A nanobody against a CspA-family cold shock protein

The starting design is a nanobody that sits with all three of its complementarity-determining regions (CDRs) on a CspA-family cold shock protein from Rhodobacterales. Nothing here has been measured: structures and effects on binding are all computed. Residues are numbered sequentially along each chain, not by an antibody scheme.

Target, possibly one domain of the protein: MMDGIVLWVDAESDKAMIWCSDHGDLAYVSSAEALVGTTTMPEVGTMVSIKTRIVNGIRFCYQLTPLQRNAAPELAQALRNIAAA

Starting design: EVQLVESGGGLVQPGGSLRLSCAASGFSFSIFTMGWFRQAPGQEREFVAAIGWGGGSTDYSDSAEGRFTISRDNAKNTVYLQMNSLKPEDTGVYFCARRDPGSRRASYGVWGQGTQVTVSS

Predicted complex (target, then binder):
């Protein structure tokens, strides 16, 4: 169990990428079955609690619990700055 | 403006210690993984240590493990590298770096200017 922040969401396919609190890889949410306490994928910038496992070299998030919306407004700006480059 | 500014480098004898500091500004420091890298003359920059956010997760290169300690103080927006039992092979410019949030694999896109560490008798 660790903290994370939602970096990217595809609400149509229920997929997301999570910025993990450790030094490891981003965690991938592959379906809505991972969600706890909500039926819709949290917005970008939401702080979450997550459980992860490695499958074939990929870190998957299999349990995601929203904790706080808009917890990292500067992170969204950092992502926009990287994309614009 | 996002900035990282290293300090604490200097000349030290083998077996000595130094504590490097990296002051961060212009971003939400407490939610970013931070790293230390070093570069000796004529060499590529190499990984030394990384510290996650959310408390306590650290990683070290083989050469740093057991001798160096990375830490952070979120109230001061500062990451530290405590270097003990220094060897001449540790000589180089030490850089603080911020891990990119959009990269699936670890990559670092924000760098300080570096601080020189020289270990010589």
């Amino acid at each position: 169990m660790m903290d994370g922040i939602v970096l990217w969401v595809d609400a149509e396919s229920d997929k997301a990428m999570i910025w993990c609190s450790d030094h490891g890889d981003l965690a991938y949410v592959s379906s809505a079955e991972a969600l706890v306490g909500t039926t819709t994928m949290p917005e970008v910038g939401t702080m979450v609690s997550i459980k992860t496992r490695i499958v074939n070299g990929i870190r998957f998030c299999y349990q995601l619990t929203p904790l706080q919306r808009n917890a990292a407004p500067e992170l969204a700006q950092a992502l926009r700055n990287i994309a614009a480059a | 403006e996002v900035q990282l500014v290293e300090s604490g480098g200097g000349l030290v004898q083998p077996g000595g210690s130094l504590r490097l500091s990296c002051a961060a500004s212009g971003f939400s420091f407490s939610i970013f993984t931070m790293g230390w890298f070093r570069q000796a003359p004529g060499q590529e920059r190499e990984f030394v240590a990384a510290i996650g956010w959310g408390g306590g997760s650290t990683d070290y290169s083989d050469s740093a493990e057991g001798r160096f300690t990375i830490s952070r103080d979120n109230a001061k927006n500062t990451v530290y590298l405590q270097m003990n039992s220094l060897k001449p092979e540790d000589t180089g410019v030490y850089f603080c770096a911020r891990r990119d949030p959009g990269s699936r694999r670890a990559s670092y896109g924000v760098w300080g200017q570096g601080t020189q560490v020289t270990v010589s008798s």

In CDR1, I31 lies against the target's I5, A72 and L75, F32 also meets L75, and S28 hydrogen-bonds to target E74. In CDR2, W53 covers target residues D3 to I5 and W19 to S21. The binder's T33, R99 and R104 hydrogen-bond to the backbone of the target loop running from S21 to L26, while P101 of CDR3 rests among the target's L7, W19, L75, L79 and I82. Each design below is made from, and compared with, the best so far, called the incumbent.

R104F, in CDR3, brings a large predicted gain and becomes the incumbent. Arginine's contact is a main-chain hydrogen bond with target L26. Phenylalanine keeps that bond and adds packing against the target's M17, L26 and I58, while binder A106 comes to rest on target G24. These nonpolar target side chains probably suit an aromatic ring better than a charged group.

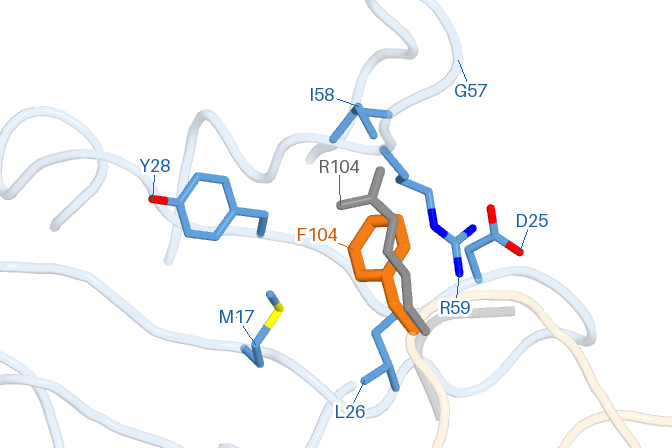
R104F, with the old side chain in gray, the new one in orange and target residues, including M17, L26 and I58, in blue. Dashes in these pictures mark polar contacts in a single prediction; the text goes by what most predictions agree on, which may be fewer bonds.

With W53P+F104G, computed binding goes down sharply. The incumbent's W53 spreads across the target's strands and hydrogen-bonds to its C20 and S21, but the new design cannot be placed with confidence. Proline lacks both the broad ring and a backbone NH, and glycine leaves nothing to cover target M17 and L26. Either removal could be responsible.

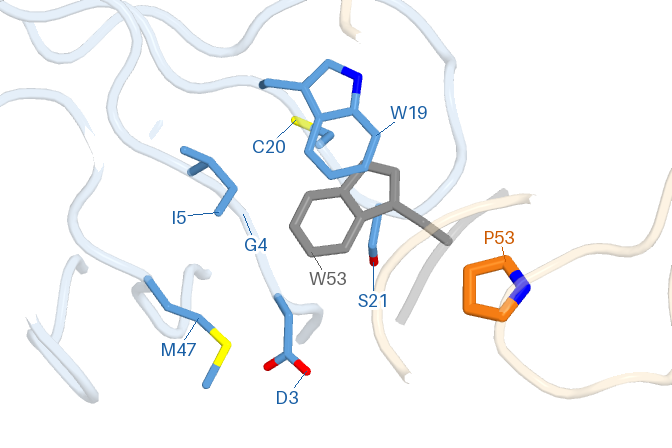
W53P beside target D3 to I5, W19 to S21 and M47.

I31W+F32I, in CDR1, is predicted to bind more weakly. Tryptophan keeps the contacts with target I5, W19 and L75, exchanging A72 for M47. Isoleucine at binder position 32 meets target I82 in place of W19 and L75, and binder S28 leaves target E74. Redistributing bulk may spoil the fit even though both residues stay hydrophobic.

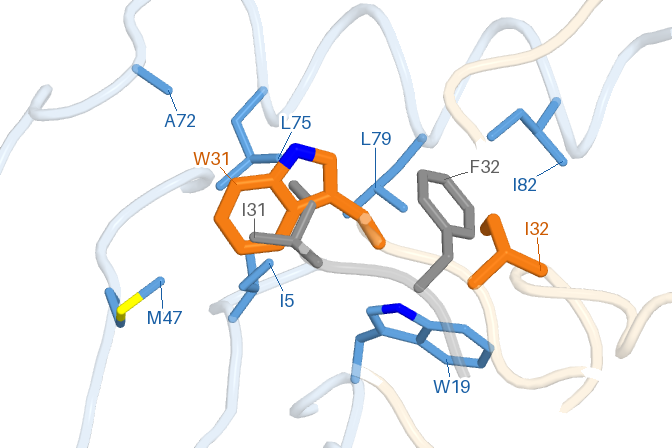
I31W+F32I among target I5, W19, M47, L75 and I82.

G54N leaves predicted affinity about the same, and the incumbent stays. Glycine at this CDR2 position has no lasting contact, whereas asparagine hydrogen-bonds to target D3. The binder's W53 loses its own contact with D3, however, so one interaction may simply replace another.

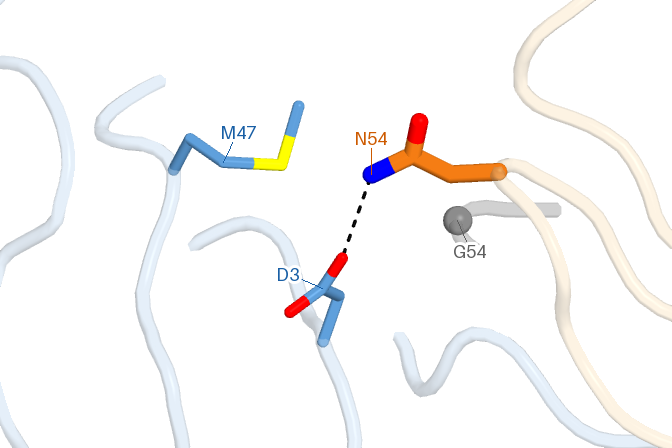
G54N near target D3 and M47.

P101A+F104I gives a large predicted loss. In the incumbent, proline meets the target's W19, L75 and I82, and phenylalanine its M17, L26 and I58. With both CDR3 rings replaced by smaller side chains, no reliable arrangement emerges. Reduced nonpolar coverage is a plausible cause, though the two effects cannot be separated.

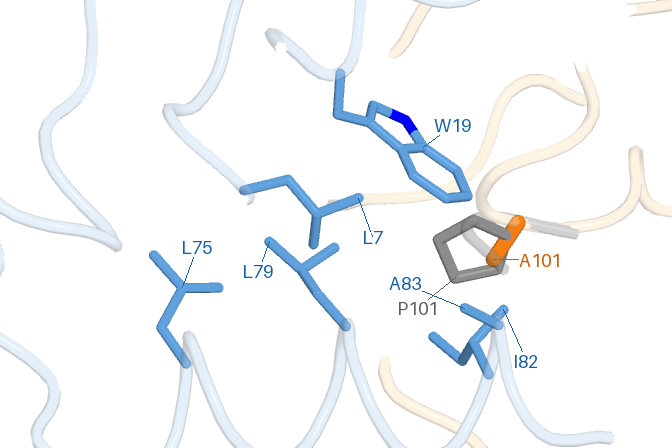
P101A among target L7, W19, L75, L79 and I82.

Under P101L alone, the modelled interface deteriorates greatly. Leucine still reaches target W19 and L75 and adds L7 and L79, but it gives up I82, and binder F32 comes off target L75. Hydrophobic contact alone seems insufficient here. Proline's compact ring and restricted backbone may hold CDR3 in a shape that fits.

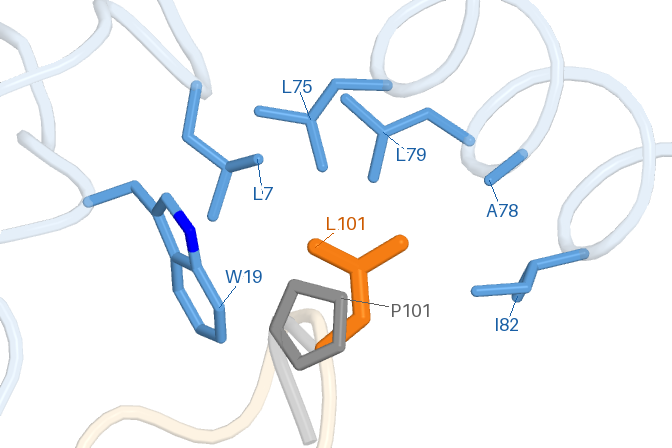
P101L with target L7, W19, L75, L79 and I82.

Predicted affinity decreases steeply with G52I+S103Y. Beforehand, G52 in CDR2 only grazes target S21 and D22, and S103 in CDR3 only grazes target L26. Afterwards the binder's position is uncertain. One or both bulky replacements may crowd the target loop, since a light contact does not guarantee spare room.

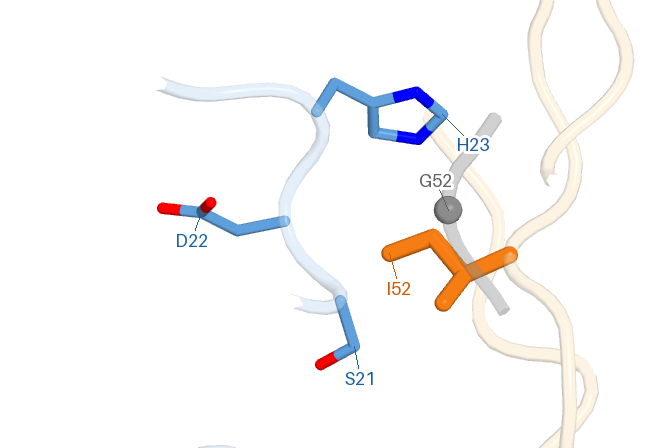
G52I beside target S21, D22 and H23.

R99K, in CDR3, is predicted to bind much more weakly. Lysine preserves the charge, the packing on target W19 and the hydrogen bond to the G24 backbone, and even adds one to the H23 backbone. The losses lie further along CDR3: F104 loses its backbone bond with target L26, and A106 its contacts with target G24 and D25. Arginine's longer, flat-ended side chain may help align the two loops.

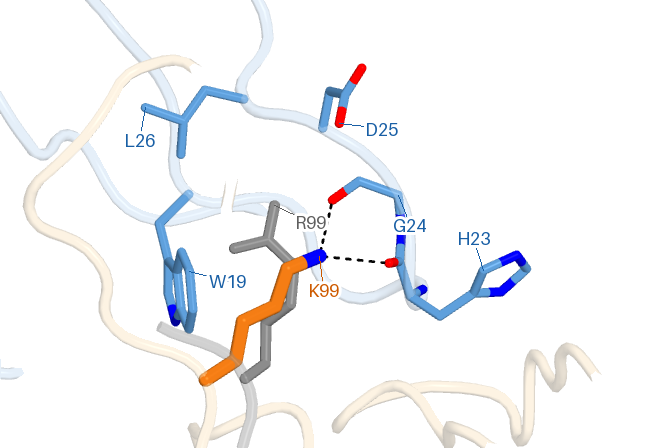
R99K with target W19 and H23 to L26.

S103P yields a predicted gain and joins F104 in the new incumbent. Serine brushes target L26, and proline is similarly light on target M17 and A83, so direct contact explains little. In CDR1, I31 and F32 gain target L79 and F32 also gains I82, while F32 leaves target L75 and S28 leaves target E74. Proline may stiffen CDR3 in a way that seats the binder better against the target's helical surface.

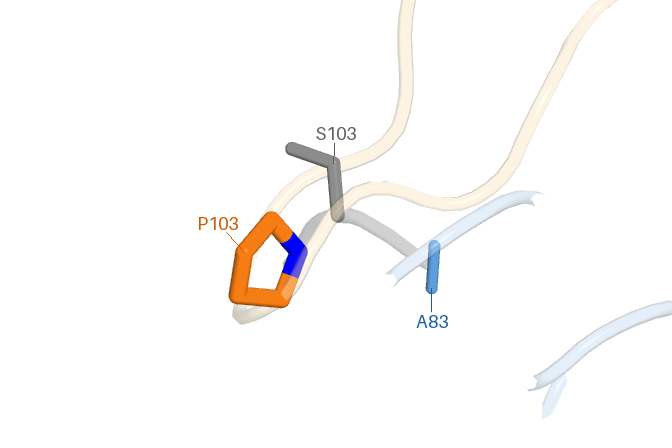
S103P near target A83.

Computed binding goes up with S28T+S57K, and both edits are carried forward. In CDR1, threonine packs against target L75, which serine hardly reaches, plausibly through its extra methyl group. In CDR2, lysine only skims target D22, as serine does, although their opposite charges could attract. Binder A50 also gains contact with target H23. Neither edit can be credited alone.

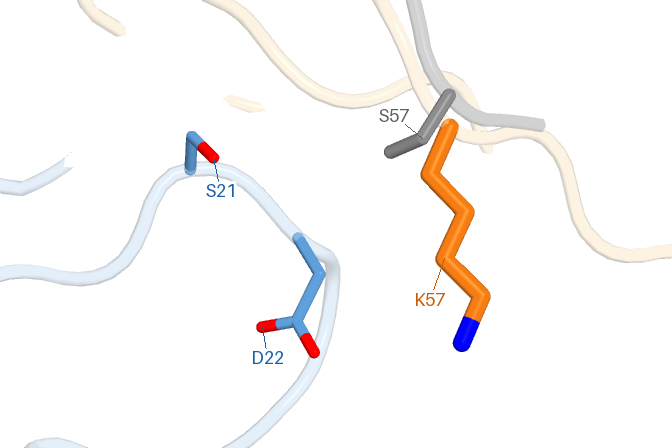
S57K near target S21 and D22.

T33A, in CDR1, produces a predicted loss. Threonine hydrogen-bonds to the backbone of target D22 and lies against D22 and H23, whereas alanine retains only the H23 contact. Hydrogen bonds from binder D59 to target H23 and binder R105 to target G57 also disappear. New CDR2 contacts with target S21 and D22 apparently fail to make up for the missing hydroxyl and methyl groups.

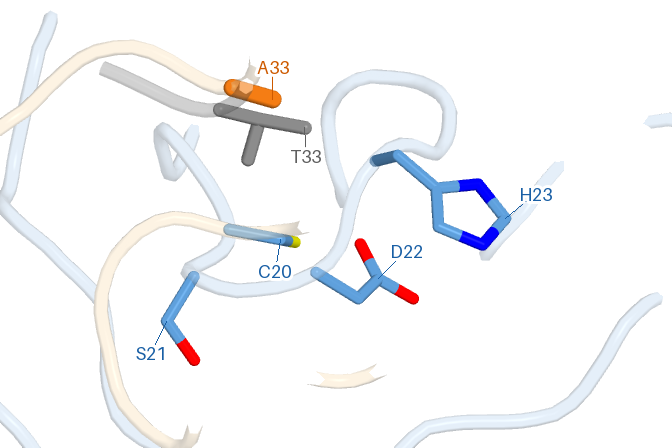
T33A beside target C20 to H23.

The modelled interface deteriorates severely with I31A+A106Y. The incumbent's I31 nestles among target I5, L75 and L79, and its A106, in CDR3, bonds through its backbone to target D25. The variant has no dependable placement. Alanine may leave a hydrophobic patch unfilled, tyrosine may be too large for its site, or both.

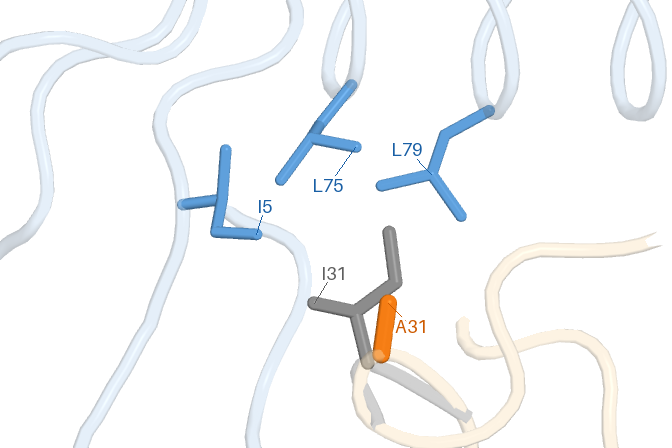
I31A laid onto the earlier design's pose, with target I5, L75 and L79.

For R99Q, predicted affinity decreases greatly. In the incumbent, arginine hydrogen-bonds to the backbone of target H23 and G24, leans on H23 and forms a salt bridge with D25. Glutamine is shorter and neutral, so it cannot supply that bridge, and the complex is no longer confidently modelled. Together with the lysine result, this suggests that arginine's reach and shape matter, and that charge alone is not enough.

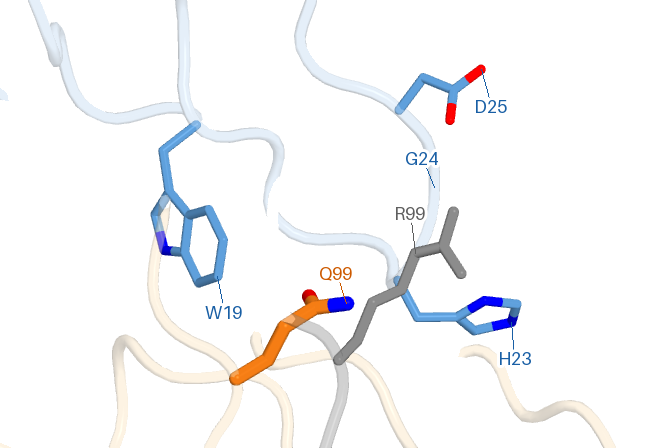
R99Q with target W19, H23, G24 and D25.

F104R, which restores the starting residue, causes a large predicted loss. Phenylalanine in this incumbent makes only glancing contact with target M17, D25 and L26, and arginine likewise with M17 and L26, so local contacts hardly explain the size of the effect. Binder R105 does lose its hydrogen bond to target G57. The result agrees with the earlier preference for phenylalanine beside this nonpolar patch.

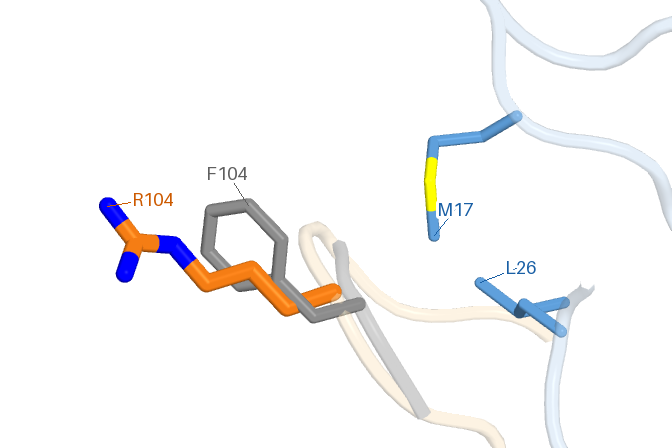
F104R beside target M17 and L26.

P103T is predicted to bind far more weakly. Neither residue does more than brush the target. Elsewhere, binder T28 leaves target L75, T33 stops packing against target D22, and D59 loses its hydrogen bond to target H23, although contacts with target W19 and L26 are gained. As with serine, the comparison suggests that proline acts through loop shape.

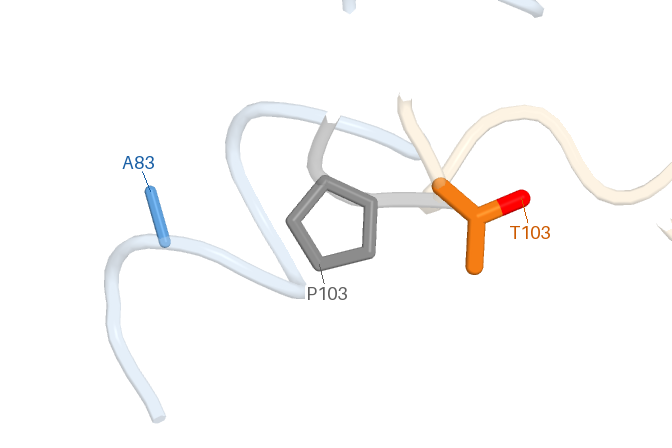
P103T near target A83.

With A106R, computed binding goes down a long way. Alanine's backbone hydrogen bond to target D25 is lost, and arginine finds no steady partner. The binder shifts, parting its T28, F32 and T33 from their packing on target L75, L79 and D22, respectively. A small residue probably lets this stretch of backbone approach the target, and a nearby aspartate is no assurance of a salt bridge.

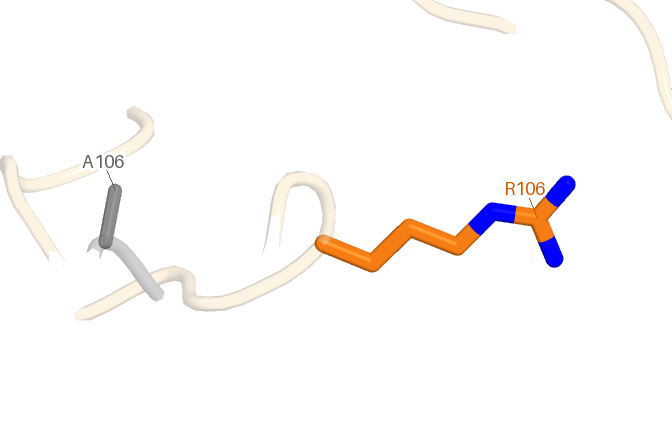
A106R, with the old binder laid onto the new pose and no target residue close enough to be drawn.

W53L results in a large predicted loss. Tryptophan spans target D3, G4, I5, W19, C20 and S21 and hydrogen-bonds to the C20 backbone, while the leucine design has no trustworthy placement. Leucine is hydrophobic but, like proline, lacks the flat face and ring NH that this site appears to need.

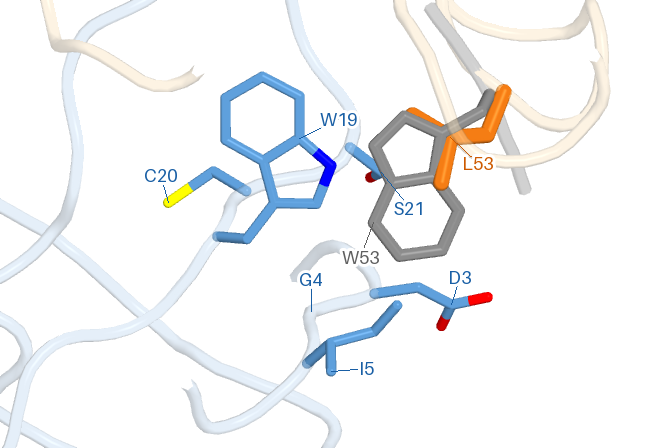
W53L laid onto the earlier design's pose, with target D3 to I5 and W19 to S21.

The best design of the series carries S28T+S57K+S103P+R104F. Its interface is confidently modelled, and it is predicted to bind far more tightly than the start.

Final design: EVQLVESGGGLVQPGGSLRLSCAASGFTFSIFTMGWFRQAPGQEREFVAAIGWGGGKTDYSDSAEGRFTISRDNAKNTVYLQMNSLKPEDTGVYFCARRDPGPFRASYGVWGQGTQVTVSS

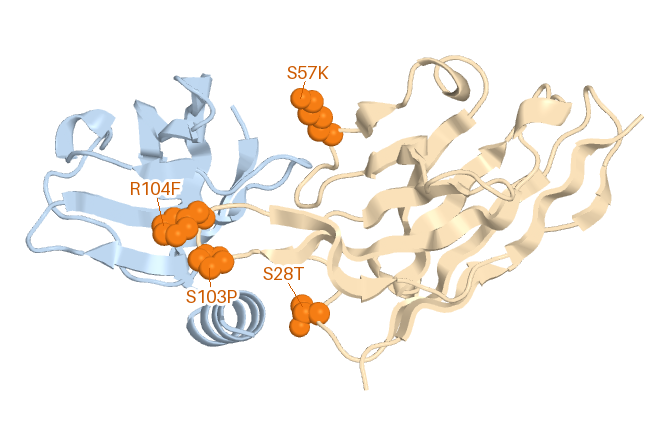
The whole final complex, with the target in pale blue, the binder in pale orange and side chains that differ from the start as orange spheres.

The predictions favor a binder that covers the target's hydrophobic strand and helix surfaces while hydrogen-bonding along its S21 to L26 loop. On the binder, the cover comes from tryptophan at 53, proline at 101 and the pair I31 and F32, with phenylalanine preferred at 104 beside target M17 and L26. The target loop is held by threonine at 33, arginine at 99 and the backbone of a small residue at 106, supported by binder D59 and R105. Proline is favored at 103, probably for shape, and T28 and K57 are favored as a pair. The predictions argue against shrinking the aromatic residues, replacing either CDR3 proline, putting arginine at 104 or 106, adding bulk at 52 and 103 together, or treating lysine as a substitute for R99.